The target was a PDDEXK nuclease domain-containing protein from the Terrabacteria group.

Target sequence: MDVFGEDQYIDLLFFNRELNCLVAVELKRGKFKTSYLGQLQGYLSVLDGFERKPHENPAIGIILCKDMNKSFVDYVIQDYTKPMGADRGQYFGCKVA

Starting minibinder: NHLLLPLMVGGGVMAVDVDLDASVEENAEDVRKELGVTEPKDIERSVLLLVRIGSIVDAADSMSKSELESRMAEAVNELVEIIMKHNQ

Computed backbone of the complex, before any changes:
């Protein structure tokens, strides 16, 4: 799916009936790059704006990498939560209920 | 040989690093800690699904886009259902 004229890495998009949400999966052949999370974040926002129905839950996004350093990913995830002063807008914070 | 799976859902990001050559037991702690899956049978199933996802990724060039989508959807949907059940 191509929206807003930006090249987006959308390898797979399917619906999960149990969770009532879209699921986007991107396969990457190389190492994890910091831009991947921002690209996925933007795509999920587009899905929520154009494809998501009012009764559906927000979309889930997954990146699959085979050659990657987890410590680096954890560092990048911190950056996505840094601008949010009080975690009040938990858009992309690292959170487990 | 590792699969890293960053997962984004509305309010959070998590990630797990799975050693595809290791046993279920060797990967179980990372699944429990990083994905919040605590039930023993669900931990085992999650590891097996992650290994299957890795195998699908390894074989992606040798299957059609339609077959890739079908196999990935089957494995990923079950995995995210387990993850969200334990984290909701």
């Amino acid at each position: 799916m191509d929206v807003f004229g930006e090249d987006q890495y959308i390898d797979l998009l399917f619906f999960n009936r149990e969770l009532n949400c879209l699921v986007a999966v991107e396969l990457k052949r190389g190492k994890f790059k910091t831009s991947y999370l921002g690209q996925l974040q933007g795509y999920l926002s587009v899905l929520d704006g154009f494809e998501r129905k009012p009764h559906e839950n927000p979309a889930i996004g997954i990146i699959l990498c085979k050659d990657m350093n987890k410590s680096f990913v954890d560092y990048v995830i911190q950056d996505y939560t840094k601008p949010m002063g009080a975690d009040r807008g938990q858009y992309f914070g690292c959170k487990v209920a | 040989n590792h699969l890293l799976l960053p997962l984004m859902v509305g309010g959070g990001v998590m990630a797990v690093d799975v050693d595809l050559d290791a046993s279920v037991e060797e990967n179980a702690e990372d699944v429990r800690k990083e994905l919040g899956v605590t039930e023993p049978k669900d931990i085992e199933r999650s590891v097996l699904l992650l290994v299957r996802i890795g195998s699908i990724v390894d074989a992606a060039d040798s299957m059609s886009k339609s077959e890739l989508e079908s196999r990935m959807a089957e494995a990923v949907n079950e995995l995210v259902e387990i993850i969200m059940k334990h984290n909701q």

All structures and binding effects described here were computed, and none was measured.

## Design 1: D17N+E34Y

Binder Asp17 and Glu34 both lay against target Lys70, Glu34 forming a salt bridge. Under D17N+E34Y, predicted binding was better, and this design became the parent sequence. Asn17 settled on target Val73 and Tyr34 on Ile77. Covering this hydrophobic helix face may have been worth more than an exposed ion pair, although neither substitution was tested alone.

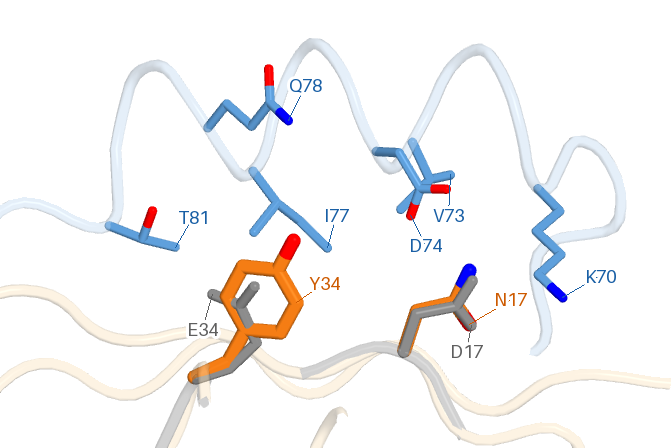
E34Y and D17N near target Lys70, Val73 and Ile77, with the old binder laid onto the new pose (old side chains gray, new orange, target residues blue). These views use one predicted model apiece and draw its polar contacts as dashes; the discussion ignores those that don't recur across predictions.

## Design 2: H2L+L4Y+V13A

On the binder, His2 grazed target residues 65–67, Leu4 contacted target Phe32 and Val73, and Val13 rested on target Tyr80. The predicted outcome was a loss of affinity. Tyr4 kept the backbone hydrogen bond to target Cys65 but exchanged Phe32 for Met68, perhaps fitting less well than leucine. Leu2 remained peripheral, and Ala13 touched target Tyr80 and Tyr91.

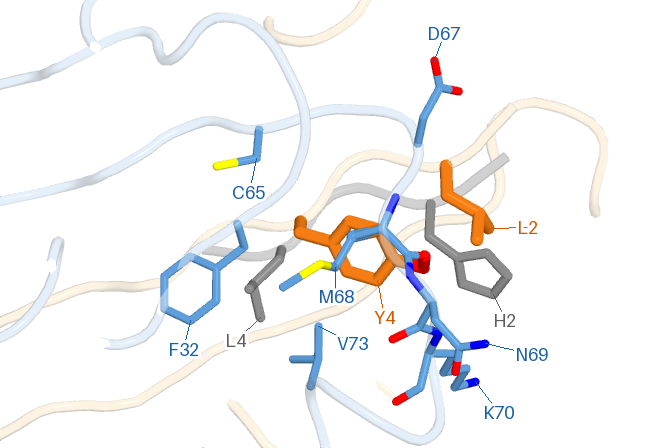
L4Y and H2L near target Phe32, Cys65, Met68 and Val73.

## Design 3: M8V+M72F

Binder Met8 reached target Leu37, Leu40, Gln41 and Leu44, while Met72 covered target Leu12, Leu27 and Leu64. According to the model, M8V+M72F likely diminished binding. The shorter Val8 missed Leu37. Phe72 traded Leu27 for target Phe14, which binder Val76 and Asn77 no longer packed against. Flexible methionines may have filled both sites better.

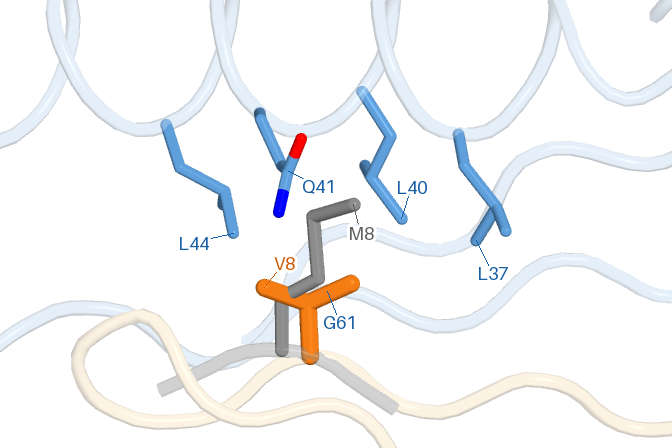
M8V beside target Leu37, Leu40, Gln41 and Leu44.

## Design 4: H2W+M8T+G10L

Binder His2 and Gly10 were marginal to the interface, whereas Met8 lay against the target's Leu37–Leu44 helix. Following these substitutions, the target was predicted to be bound less well than by the parent sequence. Trp2 gained target Met68, but Leu10 found no stable partner and Thr8 only brushed target Leu44 and Gly61. Backbone bonds to target Gly61, Ile63 and Cys65 disappeared, suggesting that the binder's first strand had loosened.

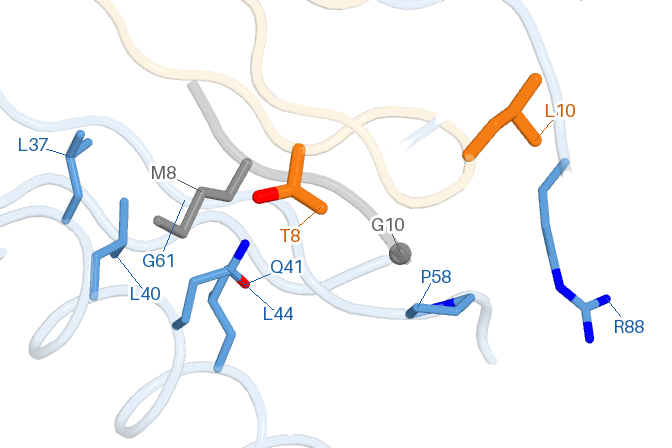
M8T and G10L with target Leu37, Leu44, Pro58 and Gly61.

## Design 5: V13A+I53T

Binder Val13 contacted target Tyr80, and Ile53 target Leu64. Under V13A+I53T, modelled binding was worse. Ala13 scarcely reached Tyr80, while Thr53 still met Leu64 but brought a hydroxyl to a nonpolar surface. Either reduction in hydrophobic bulk could have been responsible.

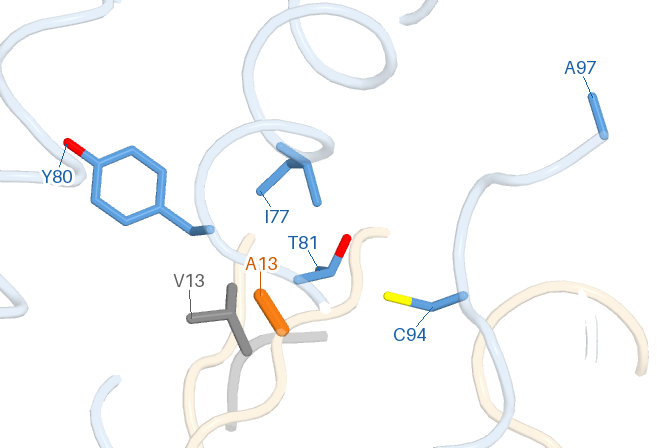
V13A near target Ile77, Tyr80 and Cys94.

## Design 6: L4M+V9P+Y34M

Binder Leu4 sat on target Phe32 and Val73, Val9 on target Ile60, and Tyr34 on target Ile77. The prediction was a large loss of affinity. The binder shifted, Met4 moved to Ile77, Pro9 merely skimmed target Pro58, and Met34 had no lasting contact. Proline lacks an amide hydrogen and suits strands poorly, which may have contributed to the lost pairing with target Ile63 and Cys65.

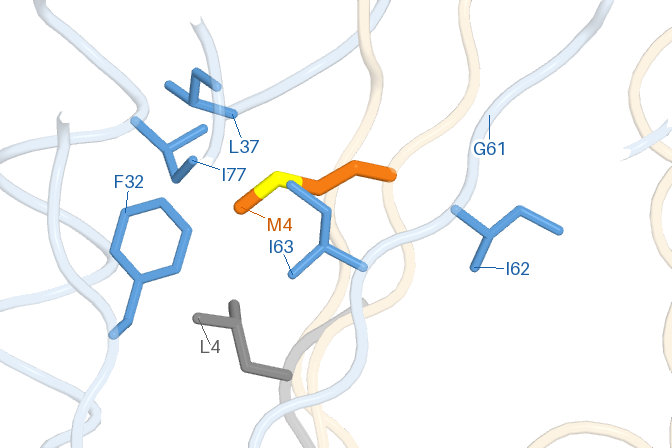
L4M with target Phe32, Ile63 and Ile77, the old binder laid onto the new pose.

## Design 7: A60V+K65R

Binder Ala60 lightly touched target Tyr9, Ile10 and Leu27. Binder Lys65 hydrogen-bonded to the backbone of target Asp11 and leaned on Leu12. The model indicated that A60V+K65R likely had little effect on binding, and the parent sequence was retained. Val60 stayed marginal, and Arg65 preserved the hydrogen bond without the Leu12 packing. Either long, basic side chain could apparently serve as the donor.

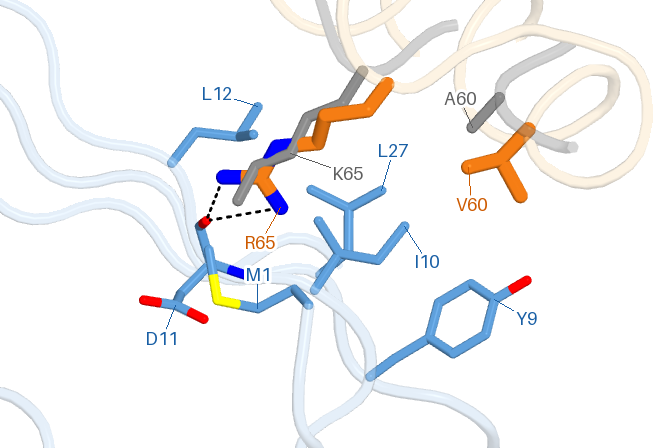
K65R and A60V beside target Ile10, Asp11, Leu12 and Leu27.

## Design 8: L3R+L7S+E81R

Binder Leu3 covered target Leu64, and Leu7 target Ile60 and Ile62. Binder Glu81 hydrogen-bonded to target Asn16 and contacted Glu18 and Leu19. After these substitutions, the target was expected to be bound far less well. Arg3 and Ser7 lost their hold, Arg81 kept only Glu18, and the binder moved, pairing its second strand with target Tyr75 and Ile77. Making the first strand so polar probably undermined its seat on the target's hydrophobic sheet.

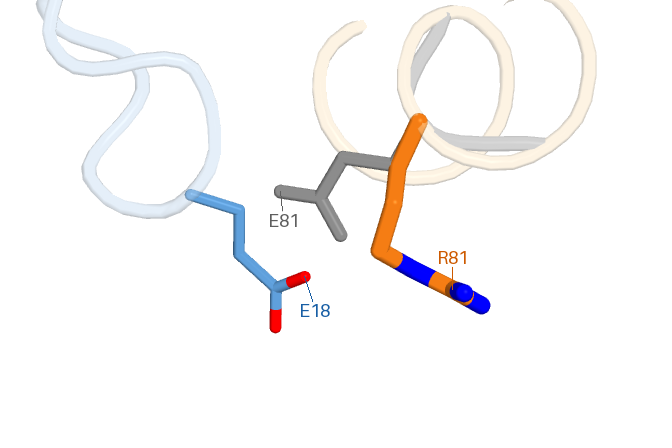
E81R near target Glu18, with the old binder laid onto the new pose.

## Design 9: V13L+A60M+V80A

Binder Val13 rested on target Tyr80, Ala60 sat loosely by target Leu27, and Val80 contacted target Leu19 and Ile60. Under V13L+A60M+V80A, predicted binding was weaker. Leu13 moved to target Leu37 and bonded to the Gly93 backbone. Met60 reached target Leu27 and Arg29, while binder Val57 lost Leu27. Ala80 only grazed Leu19, so a gap there may have outweighed the new contacts.

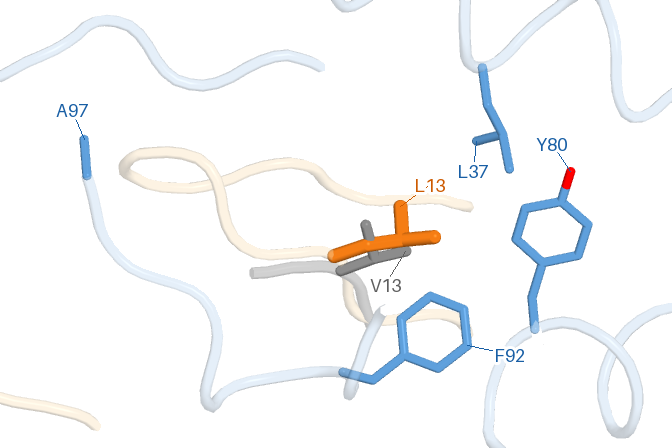
V13L among target Leu37, Tyr80 and Phe92.

## Design 10: P6Q+A60M

Binder Pro6 lay on target Phe32 and Ile63, and Ala60 at the edge of target Leu27. The computed outcome was a loss of affinity. Gln6 kept Phe32 and the backbone bond to Ile63, but its side chain exchanged Ile63 for target Leu37. Met60 again occupied Leu27 and Arg29 as binder Val57 lost contacts, suggesting that methionine crowded its neighbour.

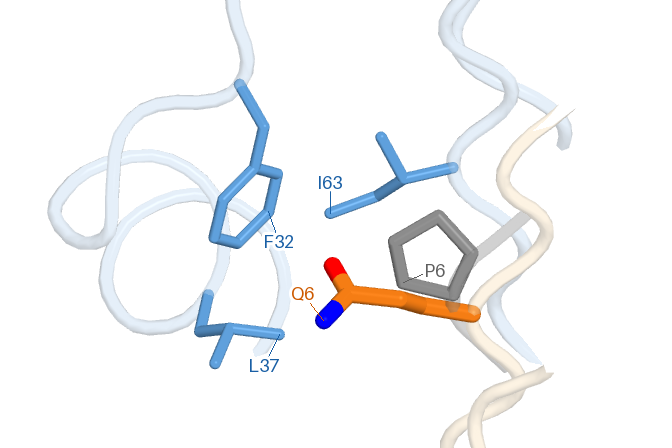
P6Q beside target Phe32, Leu37 and Ile63.

## Design 11: L7Q+G11E+D58Q

Binder Leu7 contacted target Ile60 and Ile62, Gly11 had no stable partner, and Asp58 formed a salt bridge with target Lys66. By the model's account, these substitutions likely diminished binding greatly. The binder was displaced, leaving Gln7 detached and Glu11 and Gln58 with only glancing contacts. Losing hydrophobic packing, an ion pair and a flexible loop glycine together may have destabilized the original arrangement.

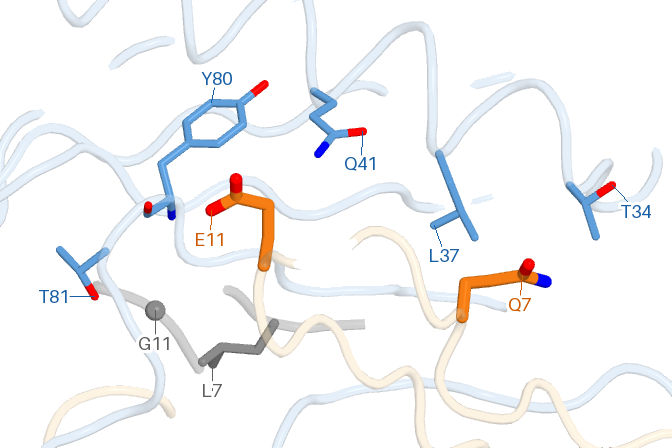
G11E and L7Q with target Leu37, Gln41 and Tyr80, the old binder laid onto the new pose.

## Design 12: L4N+V9K

Binder Leu4 lay on target Phe32 and Val73, and Val9 on target Ile60. Following L4N+V9K, the target was predicted to be bound much more weakly than by the parent sequence. Neither new residue held a contact, and the binder slid until its Gly12 and Met14 paired with target Gly61. Polar groups are costly to bury against such nonpolar partners, which probably explained the slippage.

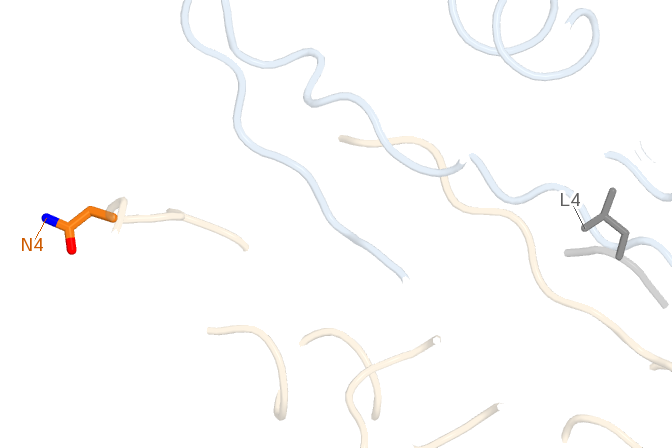
L4N, with the old binder laid onto the new pose and no target residue close enough to draw.

## Design 13: P6A+L7N+V80M

Binder Pro6 contacted target Phe32 and Ile63, Leu7 target Ile60 and Ile62, and Val80 target Leu19 and Ile60. Under these substitutions, predicted binding was essentially unaffected, and the parent sequence stayed. Ala6 retained only the backbone bond to Ile63, and Asn7 made little contact. Met80, however, covered Ile60 and Ile62, possibly standing in for Leu7. Such compensation was absent from Designs 8 and 11.

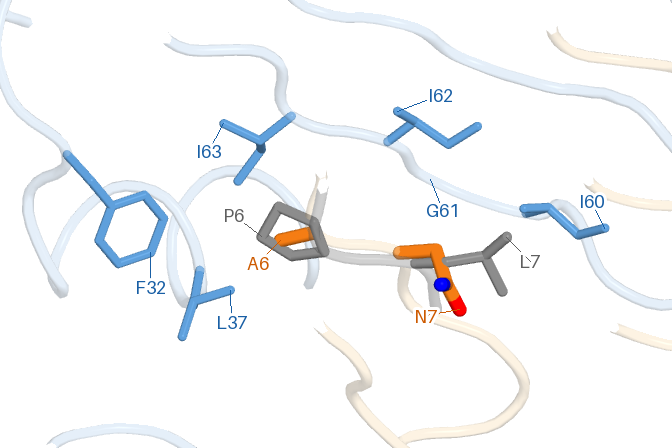
P6A and L7N near target Phe32, Ile60, Ile62 and Ile63.

## Design 14: L4A+D58S+L68A

Binder Leu4 contacted target Phe32 and Val73, Asp58 paired with target Lys66, and Leu68 covered target Ile10 and Leu12. The predicted result was a large loss of affinity. The binding geometry changed, with Ala4 still bonded to target Cys65 but now against Asp67 and Met68. Ser58 lost the salt bridge, and Ala68 hardly reached Ile10. Shortening these side chains together probably removed too much support.

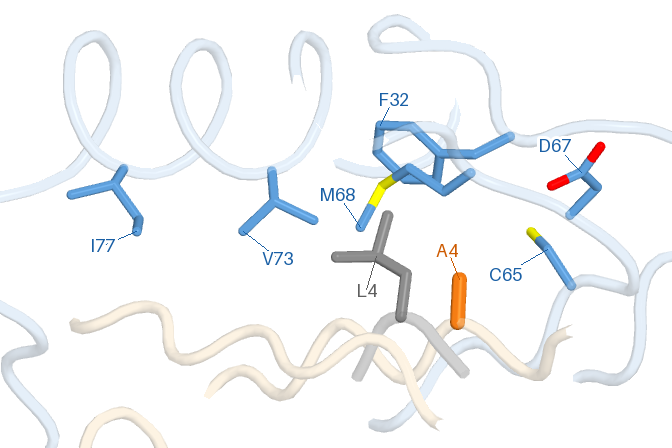
L4A with target Phe32, Cys65, Asp67 and Met68.

## Design 15: H2L+M8V+E81R

Binder His2 skirted target residues 65–67, Met8 lay against the target's Leu37–Leu44 helix, and Glu81 hydrogen-bonded to target Asn16. The model suggested that this combination likely weakened binding. Leu2 gained target Leu64, but Val8 lost most of its packing and its backbone bond to target Gly61, and Arg81 gave up Asn16. As in Designs 3 and 4, a short, β-branched residue seemed a poor replacement for Met8.

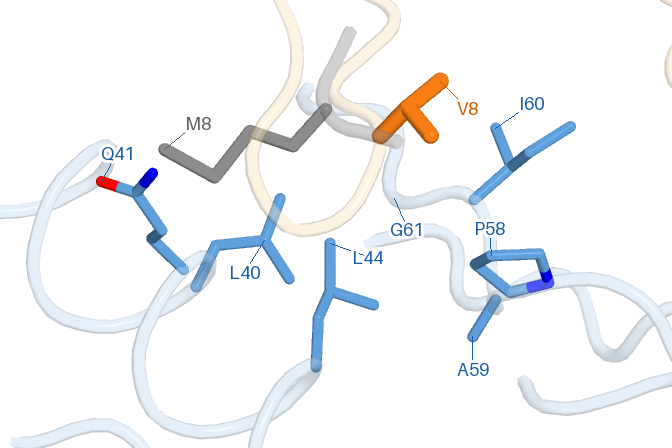
M8V near target Leu44, Ala59, Ile60 and Gly61.

## Design 16: G11R+A15I+M72R

Binder Gly11 had no persistent contact, Ala15 touched target Ile77, and Met72 covered target Leu12, Leu27 and Leu64. After these substitutions, the target was expected to be bound far less well. The complex could not be modelled reliably, so no new contacts could be assigned. Placing the charge of Arg72 among leucines was a plausible but unconfirmed cause.

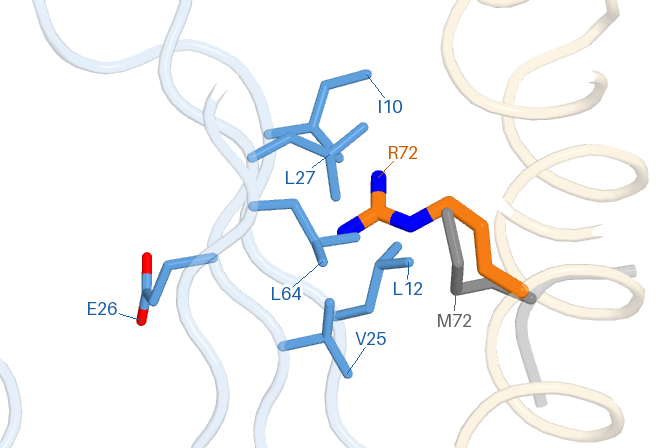
M72R near target Leu12, Leu27 and Leu64, with the variant laid onto the earlier design's pose.

## Design 17: V9M+V57H+M84F

Binder Val9 contacted target Ile60, Val57 target Leu27, Leu64 and Lys66, and Met84 target Leu19. Under V9M+V57H+M84F, predicted binding was better, and this design became the parent sequence. Met9 and Phe84 kept the same hydrophobic partners. His57 preserved valine's contacts, added target Cys65 and hydrogen-bonded to the backbone of target Lys28. A ring able both to pack and to bond may have suited this site, although its contribution was not isolated.

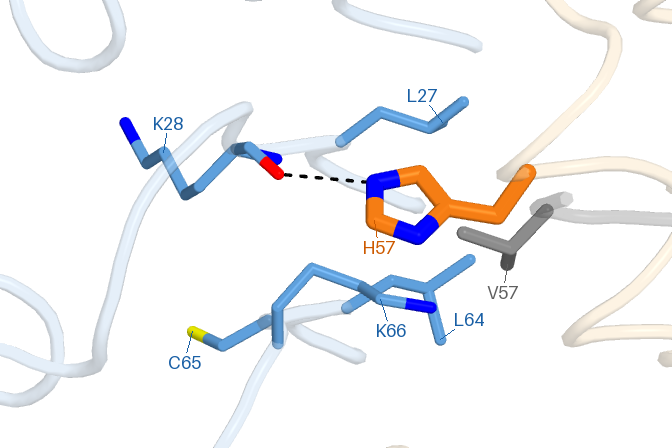
V57H among target Leu27, Lys28, Leu64, Cys65 and Lys66.

## Design 18: V16F+E69Q

Binder Val16 brushed target Val73, and Glu69 lay on target Leu12. The predicted outcome was a loss of affinity. Phe16 reached target Phe92 and Gln69 hydrogen-bonded to the backbone of target Leu13, but the binder shifted and its Tyr34 left target Ile77. The new interactions apparently did not repay the disturbance.

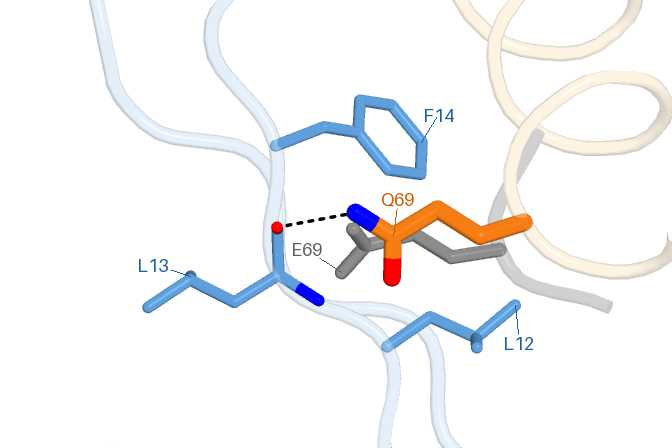
E69Q beside target Leu12, Leu13 and Phe14.

## The resulting design and the target's preferences

Design 17 was the best overall, carrying D17N+E34Y and V9M+V57H+M84F, and its interface was predicted with confidence.

Final sequence: NHLLLPLMMGGGVMAVNVDLDASVEENAEDVRKYLGVTEPKDIERSVLLLVRIGSIHDAADSMSKSELESRMAEAVNELVEIIFKHNQ

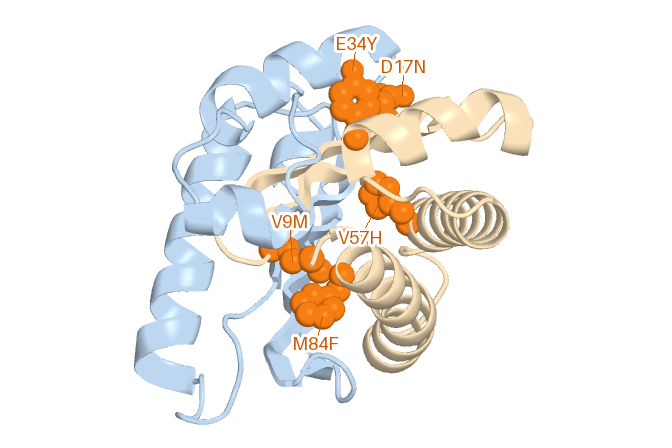
The final complex, with the target pale blue, the binder pale orange and side chains that differ from the start as orange spheres.

The predictions favored a hydrophobic binder strand paired with the backbone of target Gly61, Ile63, Cys65 and Asp67. Along it, they preferred leucine at position 4 against target Phe32, methionine at 8 reaching the target's Leu37–Leu44 helix, and valine or methionine at 9 on target Ile60. Binder Leu3 and Leu5 covered target Leu64, while Leu7 seemed dispensable only when Met80 covered target Ile60 and Ile62.

Elsewhere, they favored nonpolar binder residues at 68, 72, 76, 80 and 84, notably Met72, over the target's sheet and Leu19. Binder Val13 suited target Tyr80, Asn17 and Tyr34 the Val73–Ile77 helix face, and His57 the edge by target Lys28. Favored polar contacts joined binder Asp58 to target Lys66, Glu81 to target Asn16, and lysine or arginine at 65 to the backbone of target Asp11.

The predictions disfavored designs with polar residues at binder positions 3, 4 or 9, proline at 9, short side chains at 8, methionine at 60 or arginine at 72. Because substitutions were always made in combination, each of these preferences remained an inference.